Interviewer: The target is an FMN-binding domain-containing protein, with this sequence: MQVRVTLARGRLTAIAVLKGEHREGPSADALARLTKRALAAQNAKIDAVSGATYTSEGYRSSLQSALDRAGG

The starting design is an antibody Fv, numbered sequentially along each chain: VH: QVQLQQPGTELVNPGASLKMSCKTSGYTFTYSHMHWVKQTPGQGLEWIGAIYLYNGKTSYSQKFKGKATLTTDTSSSTAYMQLSSLTSEDSAVYYCARSKIRTFEYWGQGTSVTVSS VL: QIVLTQSPSSLAVSVGEKVTLSCKSSQSVFSEEFEINFLAWYQQKSGRSPKLLLHWASTRASGVPDRFTGSGSGTDFTLTISSVKAEDLAVYYCQQQGSRPYTFGGGTKLEIK

How does it sit?

Designer: It covers the target's final helix and a strand near the start of the chain. VH meets helix residues Gln64 and Asp68, and VH Arg102 hydrogen-bonds to the backbone of Arg69 and Ala70. VL lies against Val5 and Leu7 through Gly10, while VL Glu33 forms a salt bridge with Arg69. None of these binders has been made or assayed, so all structures and outcomes are computed.

Interviewer: The first trial is VH F104M with VL I36L. VH Phe104 has no lasting target contact, and VL Ile36 rests on Leu7. What happens?

Designer: The pair is predicted to be tolerated, with no real gain, so the parent sequence, our best so far, stays. Met104 makes no stable contact either, and Leu36 still meets Leu7, presumably because it is similar in size and just as hydrophobic.

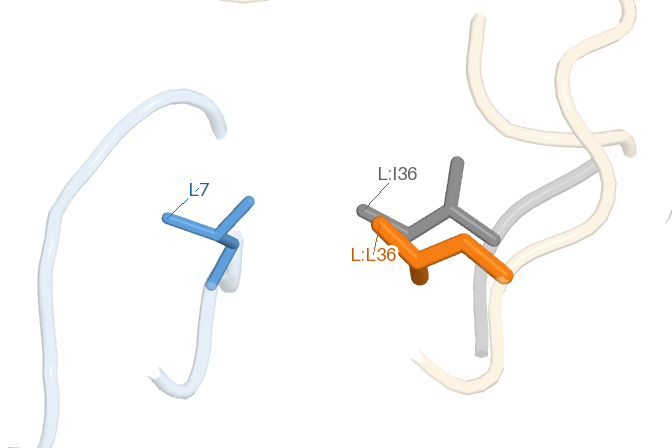
VL I36L is shown by target Leu7, with the old side chain gray, the new one orange and the target blue. Dashes in these pictures mark polar contacts in a single prediction; the text goes by what most predictions agree on, which may be fewer bonds.

Interviewer: What about VH Y31F with VL E33R/Y102E? VH Tyr31 touches Lys45, VL Glu33 pairs with Arg69, and VL Tyr102 grazes Gly71 and Gly72.

Designer: They are predicted to be very damaging, and no reliable pose emerges. Putting a positive charge opposite Arg69 is a plausible cause, though the mutations aren't separated.

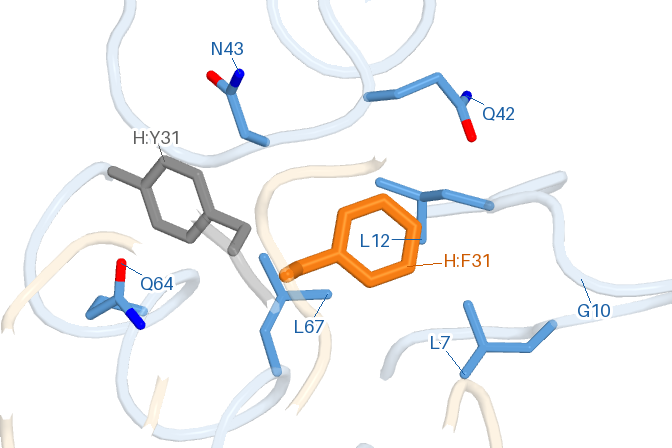
VH Y31F is shown with target residues including Gln42, Asn43 and Leu67.

Interviewer: And VH I101A with VL V29L? VH Ile101 sits against Leu7, Arg11 and Ala70, while VL Val29 makes no regular contact.

Designer: The modelled interaction gets much weaker, and the binder's placement is uncertain. Alanine probably cannot fill the space between strand and helix.

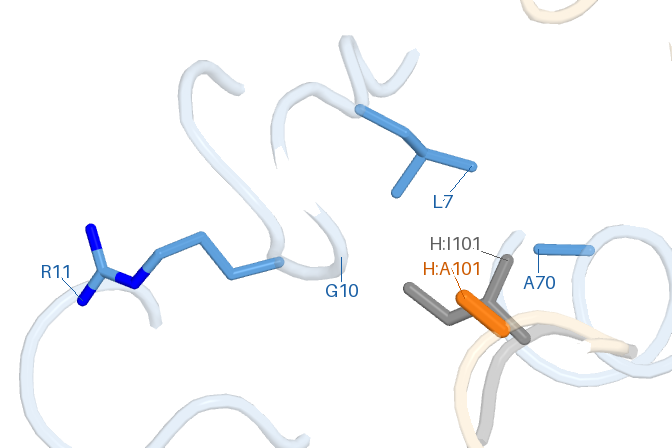
VH I101A is overlaid on the parent pose near target Leu7, Gly10, Arg11 and Ala70.

Interviewer: Take VH Y31E/R102I with VL E33Q. These replace the residues meeting Lys45, the end of the helix and Arg69, respectively.

Designer: That is expected to hurt badly, leaving no dependable pose. Isoleucine's side chain cannot donate hydrogen bonds and glutamine cannot form a salt bridge, so either loss could matter.

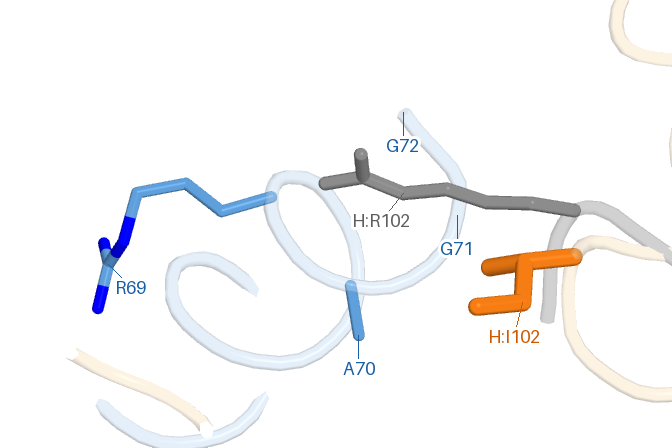
VH R102I is overlaid on the parent pose beside target Arg69 through Gly72.

Interviewer: How about VH I101Y with VL G98D? VH Ile101 again lies on Leu7, Arg11 and Ala70, and VL Gly98 has no consistent contact.

Designer: The pair is predicted to be advantageous and becomes the parent sequence. Tyr101 keeps those partners and adds Gly10, although VL Phe34 loses touch with Leu7. The larger ring may fill the space better. Asp98 has no consistent contact, but it could act indirectly.

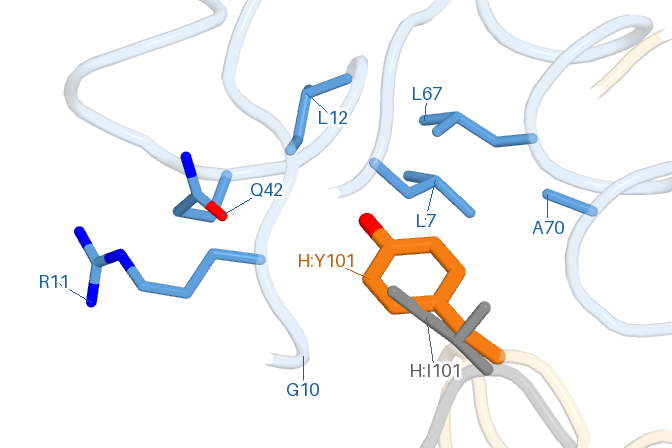
VH I101Y is shown among target residues including Leu7, Gly10, Arg11 and Ala70.

Interviewer: From that parent, consider VH H33T/Y54N with VL R100T. VH His33 now hydrogen-bonds to the Gly71 backbone, VH Tyr54 leans on Gln64, and VL Arg100 bonds to the Gly72 backbone.

Designer: The modelled interaction weakens sharply. None of the replacements holds a contact, probably for lack of reach. VH Tyr101 gains contacts with Gly71 and Gly72, but VH Tyr52 loses its hydrogen bond to Asp68, and VH Arg102 its bond to Ala70.

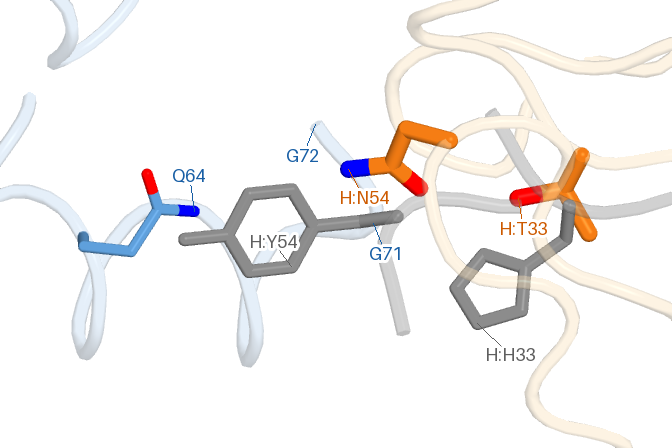
VH H33T/Y54N is shown with target Gln64, Gly71 and Gly72.

Interviewer: What does VL E33S/W56F do? Glu33 has its salt bridge, and Trp56 covers Leu7, Ala8 and Gly10.

Designer: It is predicted to be highly damaging. Ser33 only brushes Arg4 and Val5, and Phe56 makes no lasting contact. Serine lacks the charge for Arg69, and the smaller ring seems unable to span the strand and loop.

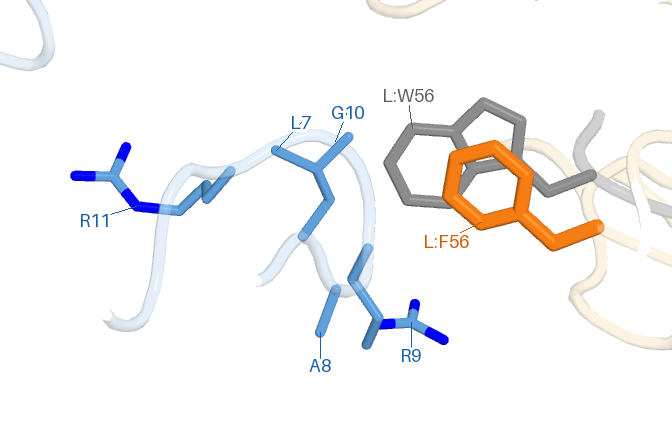
VL W56F is shown beside target Leu7 through Arg11.

Interviewer: Next is VH Y54R/R102N with VL H55Y. VH Tyr54 meets Gln64, VH Arg102 holds the helix end, and framework residue VL His55 skims Gly10.

Designer: These are expected to hurt a great deal, and no convincing pose forms. Asparagine may be too short for the backbone bonds Arg102 makes, but this trial cannot apportion blame.

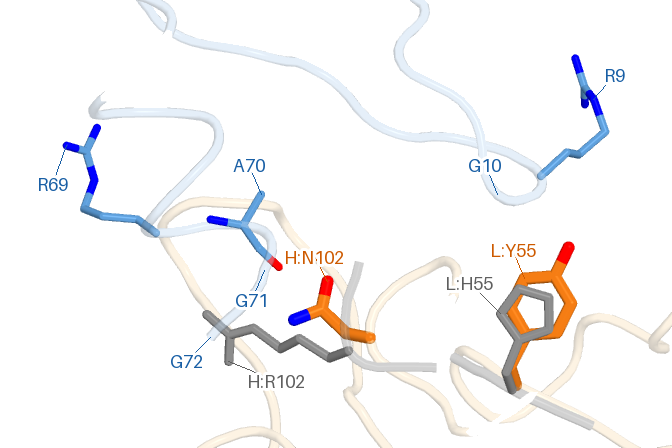
VH R102N and VL H55Y are overlaid on the parent pose near target Arg9, Gly10 and Arg69 through Gly72.

Interviewer: Suppose VH R102N comes with VL E33N/F34D. Besides Arg102 and Glu33, that changes VL Phe34, which lies against Val5, Arg69 and Ala70.

Designer: The modelled interaction is far weaker, with no trustworthy placement. All three old residues contact Arg69, so its surroundings change completely. Aspartate is also probably a poor neighbor for nonpolar Val5 and Ala70.

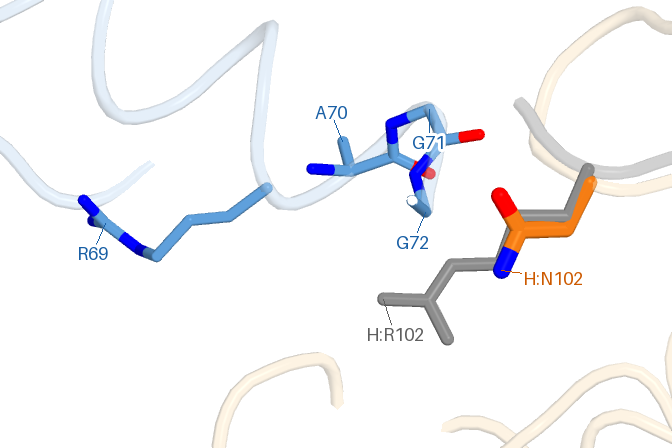
VH R102N is overlaid on the parent pose at target Arg69 through Gly72.

Interviewer: And VH Y52S/Y101A with VL F34Y? VH Tyr52 hydrogen-bonds to Asp68, VH Tyr101 bridges strand and helix, and VL Phe34 sits by Val5.

Designer: The set is predicted to be severely damaging, and the pose is unresolved. Removing both VH rings likely costs much buried surface. The effect of the added hydroxyl at VL 34 can't be read separately.

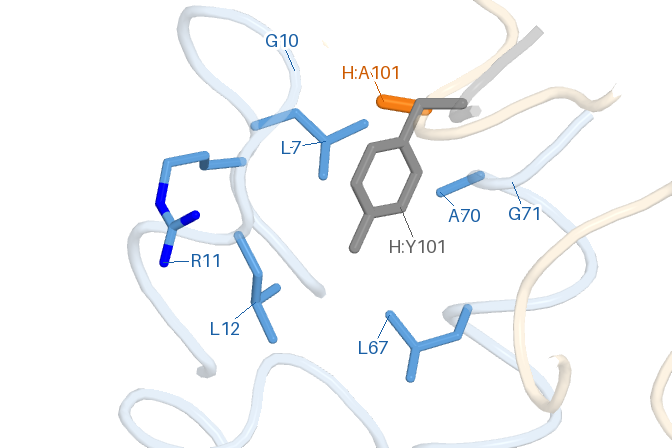
VH Y101A is shown with target residues including Leu7, Gly10, Arg11 and Ala70.

Interviewer: What of VH Y31L with VL E33Y? In this parent, VH Tyr31 touches Asn43, and VL Glu33 still pairs with Arg69.

Designer: They are expected to hurt. Leu31 meets Leu67, and Tyr33 lies against Arg4 and Arg69, but the salt bridge is gone. So are the VH His33 bond to Gly71 and the VL Phe34 contact with Val5. The new packing apparently doesn't repay those losses.

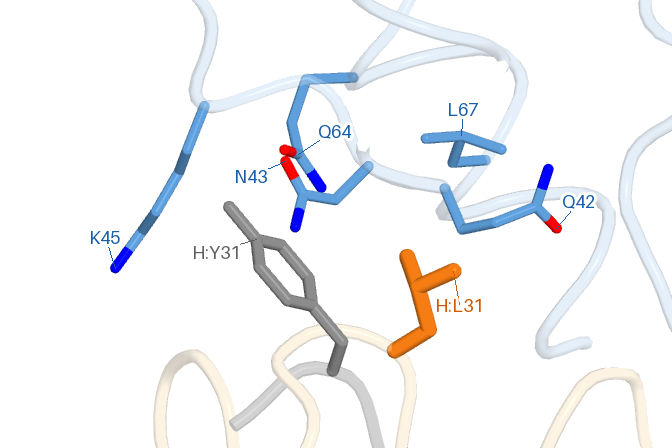
VH Y31L is shown with target residues including Asn43, Lys45 and Leu67.

Interviewer: Then comes VH Y31D/R102Y with VL T59Q. VH Tyr31 is on Asn43, VH Arg102 is at the helix end, and VL Thr59 has no stable contact.

Designer: The modelled interaction gets much weaker, without a credible pose. A helix's C-terminal end exposes backbone carbonyls, which probably suit arginine's charge and multiple donors better than a tyrosine.

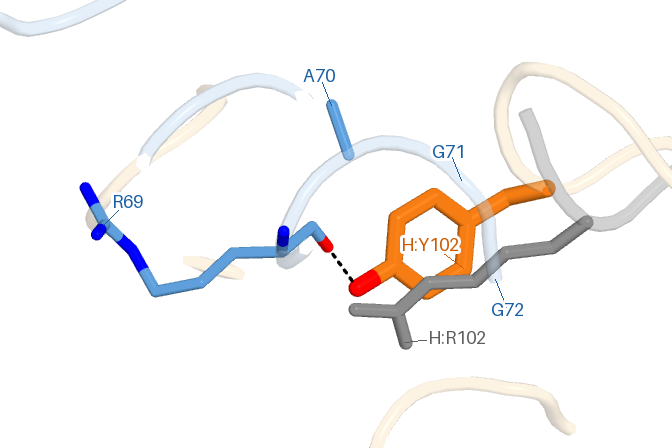
VH R102Y is shown with target Arg69 through Gly72.

Interviewer: How does VH Y54R fare with VL H55Q/Y102N? VH Tyr54 rests on Gln64, VL His55 is just in reach of Gly10, and VL Tyr102 grazes Gly71 and Gly72.

Designer: This is predicted to be advantageous and becomes the parent sequence. Arg54 keeps Gln64 and adds a salt bridge to Asp68. Gln55 still skims Gly10, and Asn102 has no regular contact. VH Tyr101 loses Gly10, and VL Arg100 its bond to Gly72. The salt bridge is the likeliest benefit, though it isn't isolated. If so, the earlier setback with Y54R came from its companion mutations.

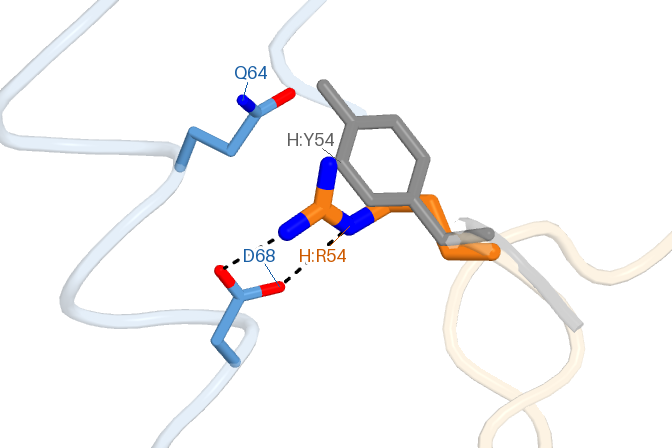
VH Y54R is shown with target Gln64 and Asp68.

Interviewer: On that background, what about VH T30R with VL W56L? VH Thr30 brushes Asn43, and VL Trp56 covers Leu7, Ala8 and Gly10.

Designer: The modelled interaction gets weaker. Arg30 packs against Asn43 but brings its positive charge near Lys45, and Leu56 only grazes Arg9. VH gains contacts with Gln64 and Gly10, which apparently don't offset the repulsion or the missing ring.

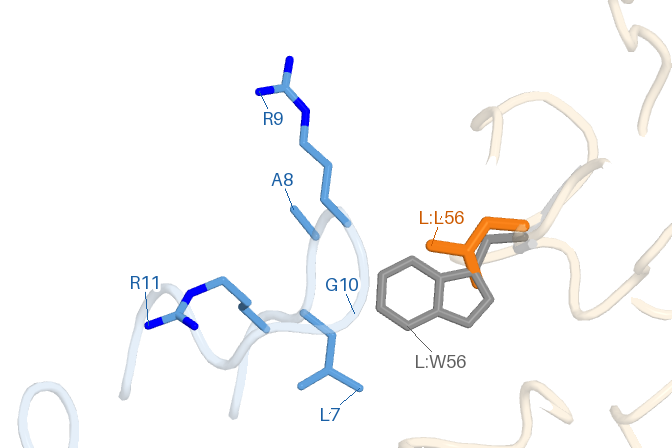
VL W56L is shown beside target Leu7 through Arg11.

Interviewer: And VH K100Q with VL R100T? VH Lys100 lightly touches Gly10, as VL Arg100 does Gly71 and Gly72.

Designer: The pair is expected to hurt greatly. The binder shifts, leaving Gln100 just touching Ala16 and Val17, and Thr100 without a lasting contact. Such faint original contacts don't explain so large an effect.

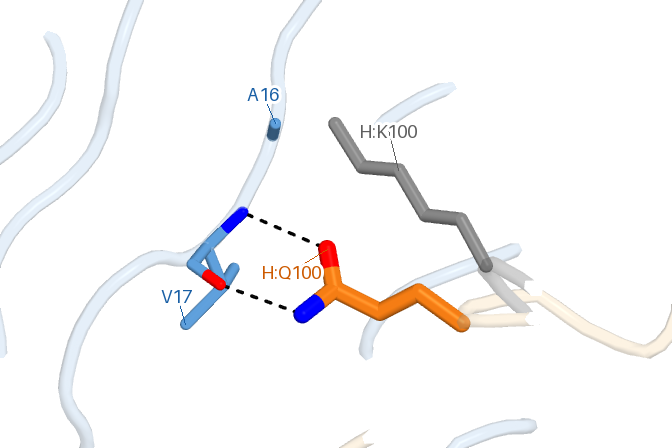
VH K100Q is shown near target Ala16 and Val17, with the parent binder overlaid on the variant's pose.

Interviewer: What about VH Y31F/Y52W/Y101N? Tyr31 now touches Asn43 and Leu67 and hydrogen-bonds to the Ala44 backbone. Tyr52 bonds to Asp68, and Tyr101 lies on Leu7, Arg11 and Ala70.

Designer: The combination is predicted to be very damaging, and no reliable pose appears. Two hydroxyls able to hydrogen-bond disappear, and a small polar residue faces Leu7. Any of these could contribute.

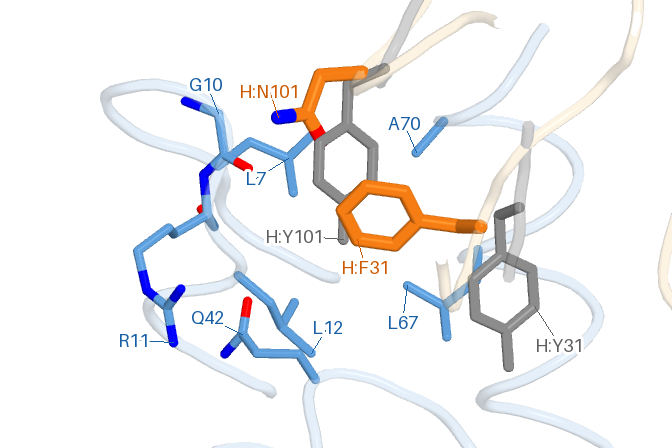
VH Y31F/Y101N is shown with target residues including Leu7, Arg11, Leu67 and Ala70.

Interviewer: Which design comes out best overall?

Designer: The one carrying VH Y54R/I101Y and VL H55Q/G98D/Y102N. It is predicted to bind far better than the start, with moderate confidence in the interface. Its sequence is: VH: QVQLQQPGTELVNPGASLKMSCKTSGYTFTYSHMHWVKQTPGQGLEWIGAIYLRNGKTSYSQKFKGKATLTTDTSSSTAYMQLSSLTSEDSAVYYCARSKYRTFEYWGQGTSVTVSS VL: QIVLTQSPSSLAVSVGEKVTLSCKSSQSVFSEEFEINFLAWYQQKSGRSPKLLLQWASTRASGVPDRFTGSGSGTDFTLTISSVKAEDLAVYYCQQQDSRPNTFGGGTKLEIK

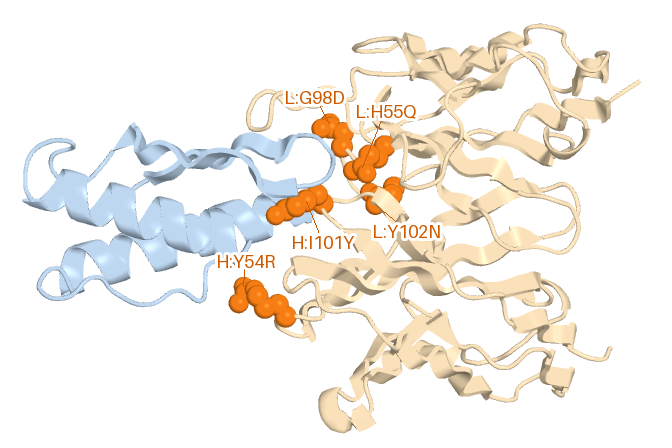
The whole final complex is shown with the target pale blue, the binder pale orange and the side chains that differ from the start as orange spheres.

Interviewer: So what does this target want from a binder?

Designer: The predictions favor polar partners along the helix: arginine at VH 102 and histidine at VH 33 for the backbone at its end, tyrosine at VH 52 and arginine at VH 54 for Asp68, and glutamate at VL 33 for Arg69. For packing, they favor tyrosine at VH 101 between Leu7 and Ala70, tryptophan at VL 56 over Leu7 to Gly10, phenylalanine at VL 34 by Val5, and isoleucine or leucine at VL 36. Tyrosine suits VH 31, beside Asn43 and Ala44.

Every mutation here comes with others, so individual roles remain inferences. With that caution, the predictions argue against shrinking those rings, replacing VH Arg102 or VL Glu33, changing VH Lys100 and VL Arg100 together, or placing positive charge near the target's Arg69 or Lys45.